The starting design was a helical minibinder of 76 residues, modelled against a SmpA / OmlA family protein from Pectobacterium.

Target sequence, possibly a single domain of the protein: MEKKKYCLTNGNLHDIINSNKFGSVKIGSSILDITSSLGEPNSKPEKISRKSKIYNYSYGNVSILVEDEFVVAINIDFHGKSNNFIKLEDMANWNLEDWIKLAKSKSWNIELISDTTKIYGDGISLALSREGKIAMVSIR

Starting design: SKKEYEDKSSFSALFLKAMEDDNEELQKEFIHRMPNSQIENFKEIKATKKQIKKLIKLFEKEDMDTYAEKAKKLLE

Predicted structure:
Amino acid sequence: MEKKKYCLTNGNLHDIINSNKFGSVKIGSSILDITSSLGEPNSKPEKISRKSKIYNYSYGNVSILVEDEFVVAINIDFHGKSNNFIKLEDMANWNLEDWIKLAKSKSWNIELISDTTKIYGDGISLALSREGKIAMVSIR
Amino acid sequence: SKKEYEDKSSFSALFLKAMEDDNEELQKEFIHRMPNSQIENFKEIKATKKQIKKLIKLFEKEDMDTYAEKAKKLLE
Repeated sequence: MEKKKYCLTNGNLHDIINSNKFGSVKIGSSILDITSSLGEPNSKPEKISRKSKIYNYSYGNVSILVEDEFVVAINIDFHGKSNNFIKLEDMANWNLEDWIKLAKSKSWNIELISDTTKIYGDGISLALSREGKIAMVSIR
Repeated sequence: SKKEYEDKSSFSALFLKAMEDDNEELQKEFIHRMPNSQIENFKEIKATKKQIKKLIKLFEKEDMDTYAEKAKKLLE
């Protein structure tokens, strides 16, 4: 069997940040778009609460939230090599100043919240450690 | 080690620090962006029972009962 279980595309963090997509999946994509692009999720999609119509489609460190059959959020967790299909390239070596330069170049907002630097704009949010290590990307 | 350092930079570790600082705005901002996979990461970074109980209360307050149920399993 040559099909992969849950991811058929290599992501590049530069591309994700600049396109607001993960592979071909974007806000407003259908469930079919998710499974056609990424394959079957790691486990059965789960509601976030019993009253909610929001389901979590999990692909390793990537979580795709689906409301009423359409993507409403894409959240990506980074903690070392937690999932090898997202390439960081030069961003793997960025310090906090490098990320701040990126935020300024896009006219994004920069907030320091506890030990977390949040940079955000254009429907994307990044959480960075005080050393400038990327911890999460959220697209909404 | 490098692995240990990177674990402290994870979203779960940063969120625990936000809870220790009792920053309600930061808690609300990040809790709704949390990937489902992050719930089990709190065990991997050795969150205390007190921290996990606080996390459960935050999930319940935000009407995220499925996440709260997963977090309760971390206390077992």

The binder lay across the target's strands and adjoining loops. Its first three helices covered the target from Ile113 to Arg140, with binder Phe11 and Phe30 against a largely nonpolar patch. Helix 4 met target Asn56, Asp77 and His79, while helix 6 ran along the target loop from Glu46 to Arg50. All structures and binding effects described here were computed, and none was measured.

## Variant 1: S9N

Binder Ser9, in helix 1, only grazed target Ser129, Glu131, Lys133 and Ala135. With asparagine there, the modelled interface improved, and S9N entered the baseline. Asn9 hydrogen-bonded to target Ser129 and Glu131 and rested against Lys133, while binder Lys8 gained a salt bridge to Glu131. The longer amide probably reached polar partners that serine could not.

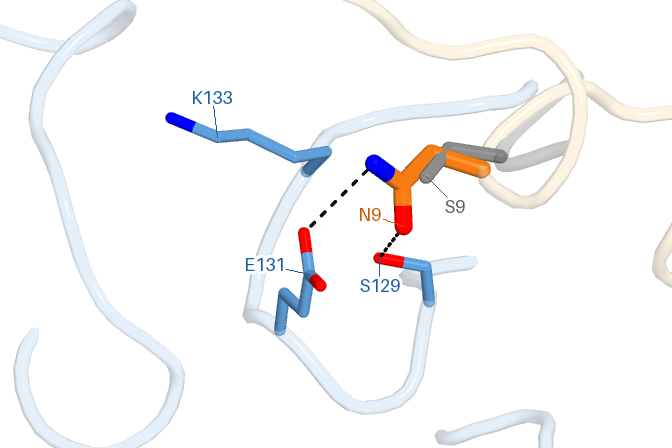
S9N, with the old side chain in gray, the new one in orange, and target Ser129, Glu131 and Lys133 in blue. The close-ups each come from a single predicted structure, whose polar contacts are dashed; the text goes by what most predictions agree on, which may be fewer bonds.

## Variant 2: R33Q

Arg33, in binder helix 3, lay against target Met136, Ser138 and Arg140, bringing two positive charges together. Predicted affinity rose sharply with glutamine, and the mutation was carried forward. Gln33 kept the contact with Ser138. Since it touched less of the target than arginine had, relief of repulsion from Arg140 was the likely benefit.

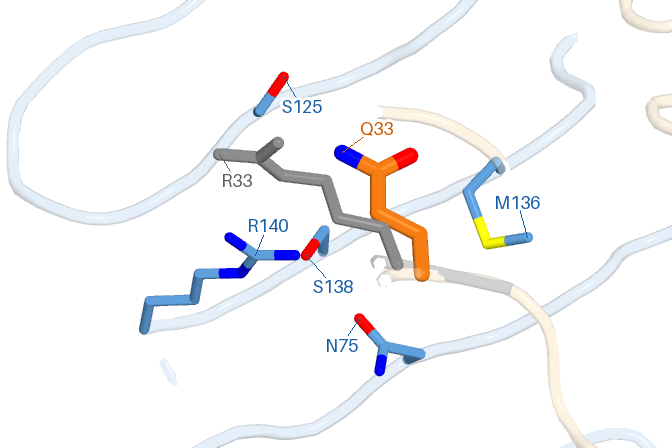
R33Q beside target Met136, Ser138 and Arg140.

## Variant 3: N9A

Alanine replaced binder Asn9, the hydrogen-bond partner of target Ser129 and Glu131. The variant scored far below the baseline and was dropped. Ala9 touched only target Lys133, and binder Lys8 and Phe11 lost their respective contacts with target Glu131 and Ala135. New contacts elsewhere did not compensate, suggesting that the amide helped anchor this end of the binder.

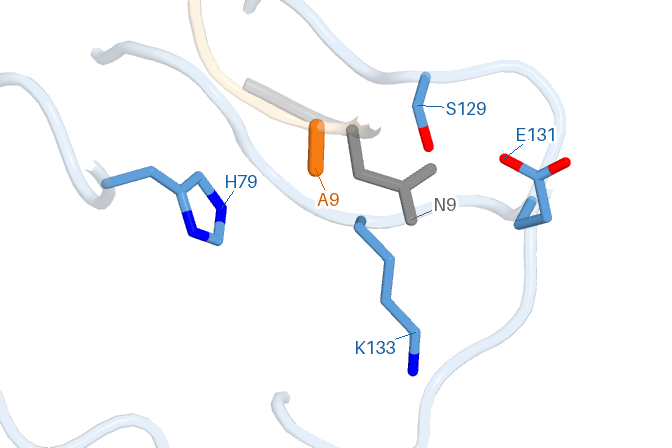
N9A with target Ser129, Glu131 and Lys133.

## Variant 4: L26A

Binder Leu26, in helix 3, rested on target Ile113. Shortening it to alanine was expected to hurt, so leucine stayed. Ala26 scarcely reached Ile113, although binder Phe30 picked up a contact there. A methyl group probably covered too little of this hydrophobic side chain.

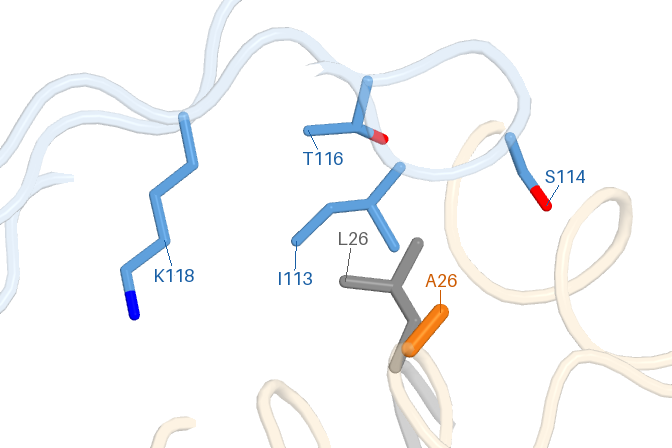
L26A near target Ile113, Thr116 and Lys118.

## Variant 5: L14D

This mutation put aspartate in place of binder Leu14, which sat in helix 2 against target Ser129. The modelled interface deteriorated severely, and the baseline stood. Asp14 could not be placed reliably, so its contacts offered no explanation. One possibility was the cost of drawing a charged group out of water into a site suited to leucine.

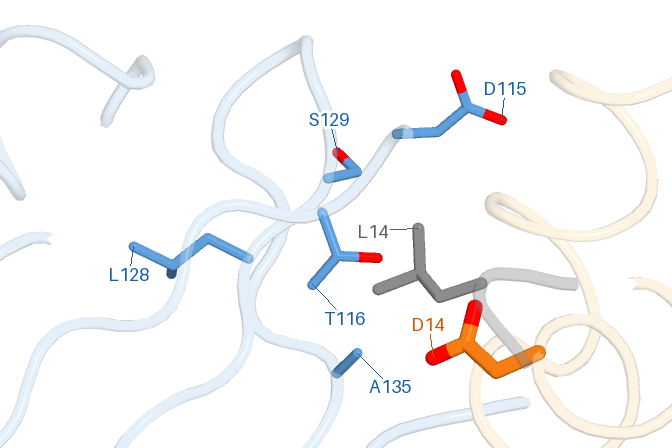
L14D among target Asp115, Thr116, Ser129 and Ala135.

## Variant 6: E29Y

Glu29, in binder helix 3, lay along target Lys118 and formed a salt bridge with it. Predicted affinity fell steeply with tyrosine, which was not kept. Tyr29 still touched Lys118, reached target Met136 and hydrogen-bonded to target Ser125, but binder Tyr5 and Phe11 lost contact with target Lys133 and Ala135, respectively. The added contacts apparently could not repay the loss of the charge pair and the disturbed packing.

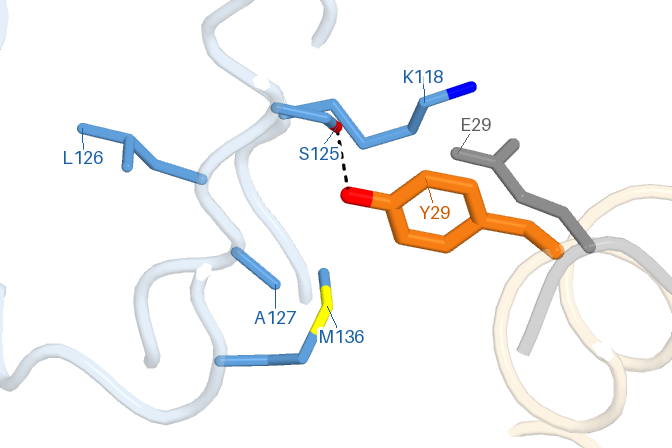
E29Y with target Lys118, Ser125 and Met136.

## Variant 7: N9V

Binder Asn9, whose amide linked target Ser129 and Glu131, was changed to valine. The result scored well below the baseline, a large loss that left asparagine in place. Val9 still pressed against target Ser129 and Lys133 but made no hydrogen bonds, and binder Lys8 and Phe11 lost the same contacts as with alanine. Taken with serine and alanine, this suggested that the position needed both reach and polarity.

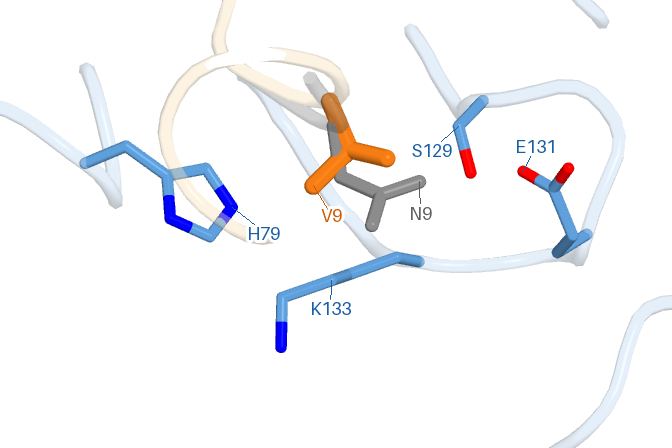
N9V facing target Ser129, Glu131 and Lys133.

## Variant 8: L14Y

Tyrosine was tried in place of binder Leu14, next to target Ser129. It was expected to hurt greatly and was set aside. Tyr14 contacted target Leu128, Ser129 and Ala135 and hydrogen-bonded to the backbone of Ser129 and Lys133. However, binder Asn9 lost its packing against Ser129 and its hydrogen bond to target Glu131. The large ring seemed to make its contacts at a neighbour's expense.

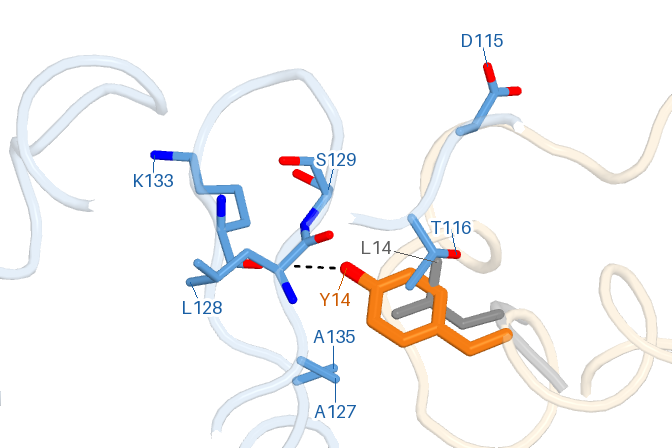
L14Y among target Leu128, Ser129, Lys133 and Ala135.

## Variant 9: K17N

Binder Lys17, in helix 2, leaned on target Asp115. When it became asparagine, predicted affinity fell, and lysine was retained. Asn17 made only glancing contact with target Ser114 and Asp115. A long, positive side chain probably suited this acidic spot better than a short, neutral one.

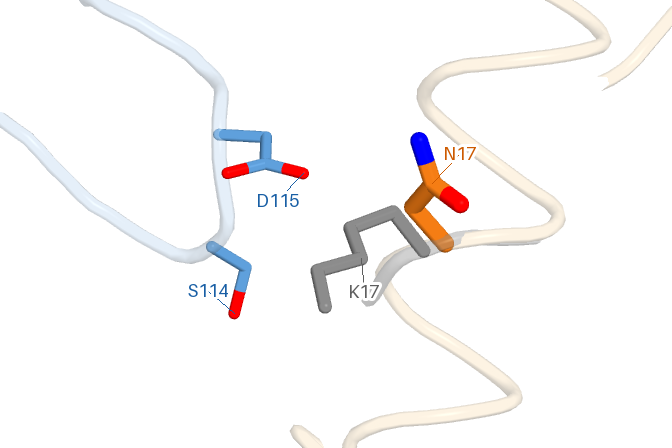
K17N next to target Ser114 and Asp115.

## Variant 10: Y67V

Tyr67, in binder helix 6, touched target Ile48 and hydrogen-bonded to target Asn56. The valine variant scored about level with the baseline and was not adopted. Val67 lost the hydrogen bond and hardly met Ile48, which implied that the tyrosine's contacts contributed little on balance.

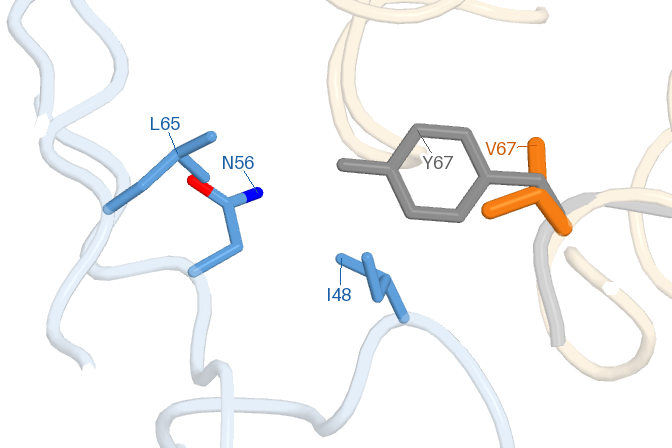
Y67V with target Ile48, Asn56 and Leu65.

## Variant 11: D21V

Valine replaced binder Asp21, a helix 2 residue that hydrogen-bonded to target Ser114. The modelled interface deteriorated markedly, so aspartate remained. Val21 settled against target Ile113, and binder Lys17 gained a salt bridge to target Asp115. The bond to Ser114 was gone, though, as was the one from binder Asn9 to target Glu131. Those polar links probably mattered more than the new contacts.

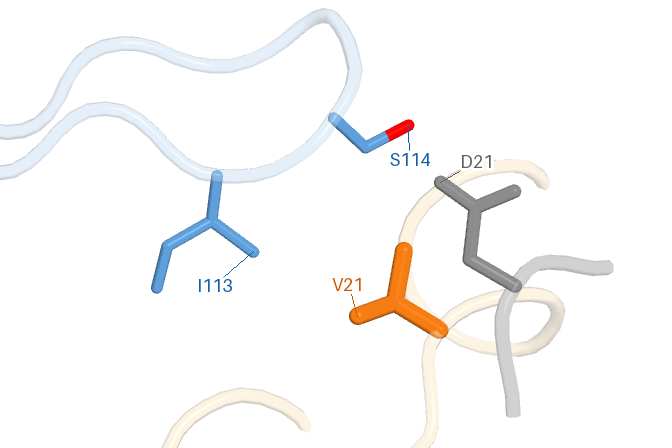
D21V beside target Ile113 and Ser114.

## Variant 12: L14V

Binder Leu14, in contact with target Ser129, was exchanged for the smaller valine. This variant scored below the baseline and was discarded. Val14 touched target Thr116 and Ser129, but binder Lys17 came away from target Asp115, and contacts gained elsewhere did not rescue the design. Alongside aspartate and tyrosine, the result pointed to a preference for a nonpolar side chain of leucine's size and shape.

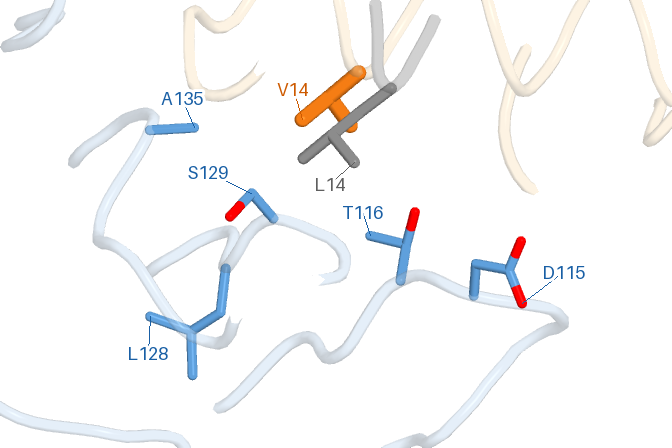
L14V near target Asp115, Thr116 and Ser129.

## Variant 13: M34L+N36D

Binder Met34, in a loop, had no lasting contact with the target, while Asn36, in binder helix 4, hydrogen-bonded to target Glu46 and Asn56. Changing them to leucine and aspartate was expected to help, and both mutations joined the baseline. Leu34 just brushed target Asp77. Asp36 kept a hydrogen bond to Asn56 but placed its negative charge near that of Glu46. The contacts did not explain the gain, and this variant alone could not assign it to either mutation.

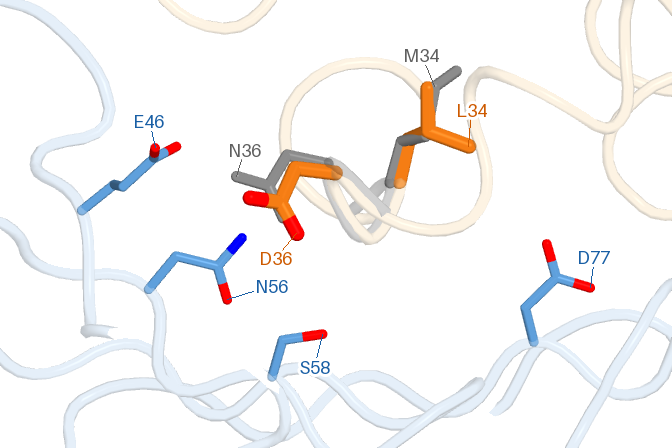
M34L+N36D with target Glu46, Asn56, Ser58 and Asp77.

## Variant 14: D36N

Binder Asp36, bonded to target Asn56 and close to target Glu46, was returned to asparagine with Leu34 left in place. Predicted affinity fell, and the baseline kept aspartate. Asn36 regained the hydrogen bond to Glu46, but binder Tyr5 lost its hydrogen bond to target Glu131 and its contact with Lys133. The reversal isolated a benefit from Asp36 in this background, perhaps through how the whole binder sat, since the local chemistry appeared to favor asparagine.

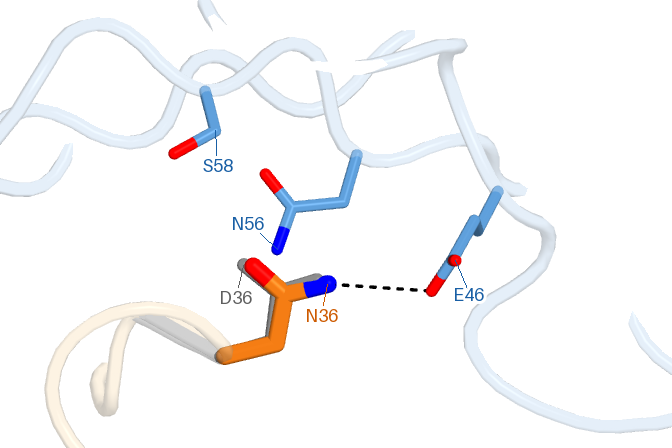
D36N beside target Glu46, Asn56 and Ser58.

## Variant 15: N41F

In the baseline, Asn41 of binder helix 4 only skimmed target Asp77, His79, Gly80 and Lys81. Phenylalanine left predicted affinity essentially unchanged and was not carried forward. The ring lay against Gly80, where a mostly polar loop probably offered little hydrophobic surface to bury.

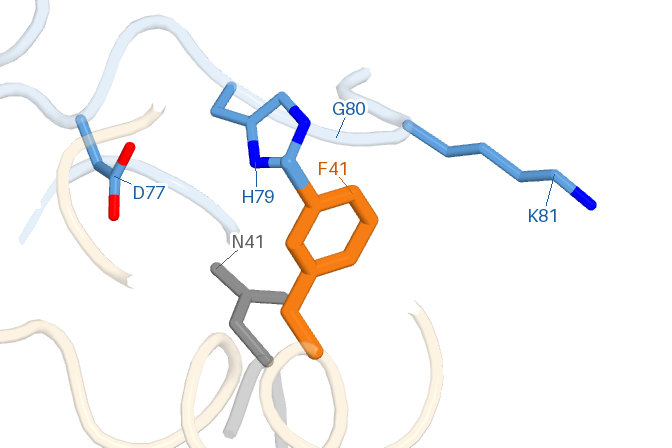
N41F near target Asp77, His79, Gly80 and Lys81.

## Variant 16: D36N+Y67F

Binder Asp36 and Tyr67 both hydrogen-bonded to target Asn56, and Tyr67 also touched target Ile48. With asparagine and phenylalanine in their places, the modelled interface deteriorated, and neither was kept. Asn36 bonded to target Glu46 and Asn56, while Phe67 stayed on Ile48 but lacked the hydroxyl for Asn56. Binder Tyr5 lost its hold on target Glu131 and Lys133. The result resembled that of D36N alone, so it did not establish any cost from Y67F.

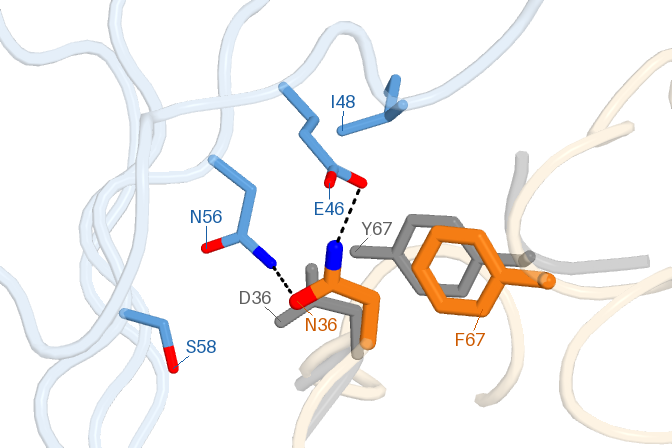
D36N+Y67F with target Glu46, Ile48 and Asn56.

## Variant 17: N23A+D36N

Alanine replaced binder Asn23, a loop residue at the fringe of target Ile113 and Ser114, and asparagine replaced binder Asp36, the partner of target Asn56. The pair scored roughly even with the baseline, which was left as it was. Ala23 hardly touched Ile113, and Asn36 bonded to Asn56. The backbone of binder Lys17 gained a hydrogen bond to target Ser114, while binder Thr66 and Tyr67 lost contacts. N23A may have offset the cost of D36N, but it was not tested alone.

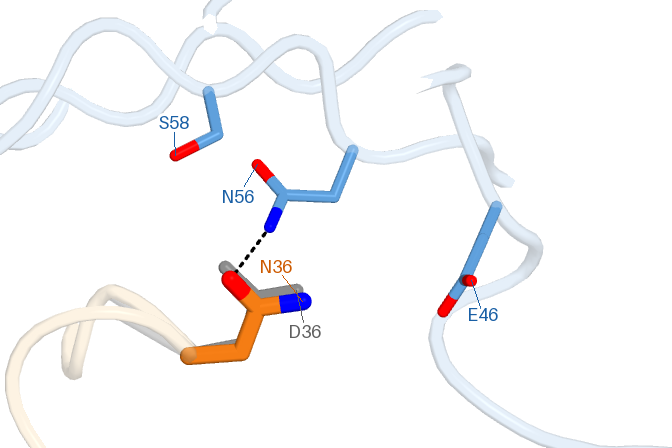
The D36N mutation of this pair, with target Glu46, Asn56 and Ser58.

## Variant 18: E6L

Glu6, in binder helix 1, made marginal contact with target His79. Leucine was expected neither to help nor to hurt, and glutamate stayed. Leu6 rested against His79, while binder Tyr5 lost its contacts with target Glu131, so the gain and loss may have cancelled.

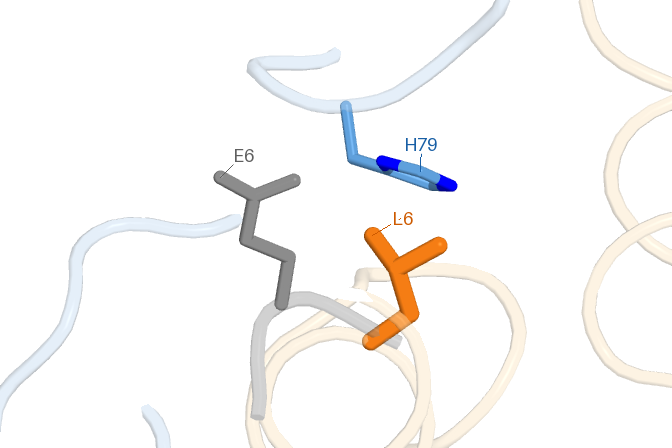
E6L next to target His79.

## The resulting design

The best design was variant 13, which carried S9N+R33Q+M34L+N36D. It scored far above the starting design, and its interface was predicted with confidence.

Final sequence: SKKEYEDKNSFSALFLKAMEDDNEELQKEFIHQLPDSQIENFKEIKATKKQIKKLIKLFEKEDMDTYAEKAKKLLE

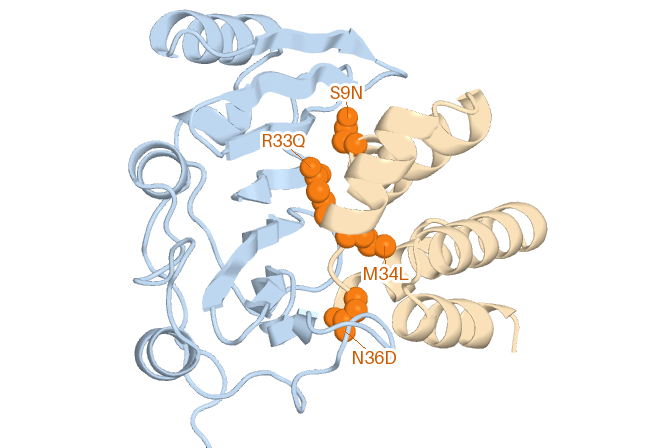
The whole final complex, with the target in pale blue, the binder in pale orange, and side chains that differ from the start as orange spheres.

## What this target wants from a binder

The predictions favored specific polar partners at several binder positions: asparagine at 9 for target Ser129 and Glu131, aspartate at 21 for target Ser114, and glutamate at 29 for target Lys118. Each replacement tried for these residues carried a large predicted cost. At binder position 33, near target Arg140, neutral glutamine was strongly preferred to arginine. Lysine was favored at 17, beside target Asp115, as was aspartate at 36 in the presence of Leu34, though the reason for that preference remained unclear.

For packing, the models preferred leucine at binder positions 14 and 26, against target Ser129 and Ile113, respectively. In the final model, binder Phe11 and Phe30 covered the target's strands, and binder Asp65, Thr66, Glu69 and Lys70 held the target loop from Glu46 to Arg50, but none of these was varied. Binder positions 6, 41 and 67 tolerated the single mutations tried.

The predictions argued against a positive charge beside target Arg140, against shortening binder Leu14, Lys17 or Leu26, and against an acidic or bulky aromatic residue at position 14. They also disfavored trading the polar links at positions 9, 21 and 29 for packing, even when the new side chain touched more of the target.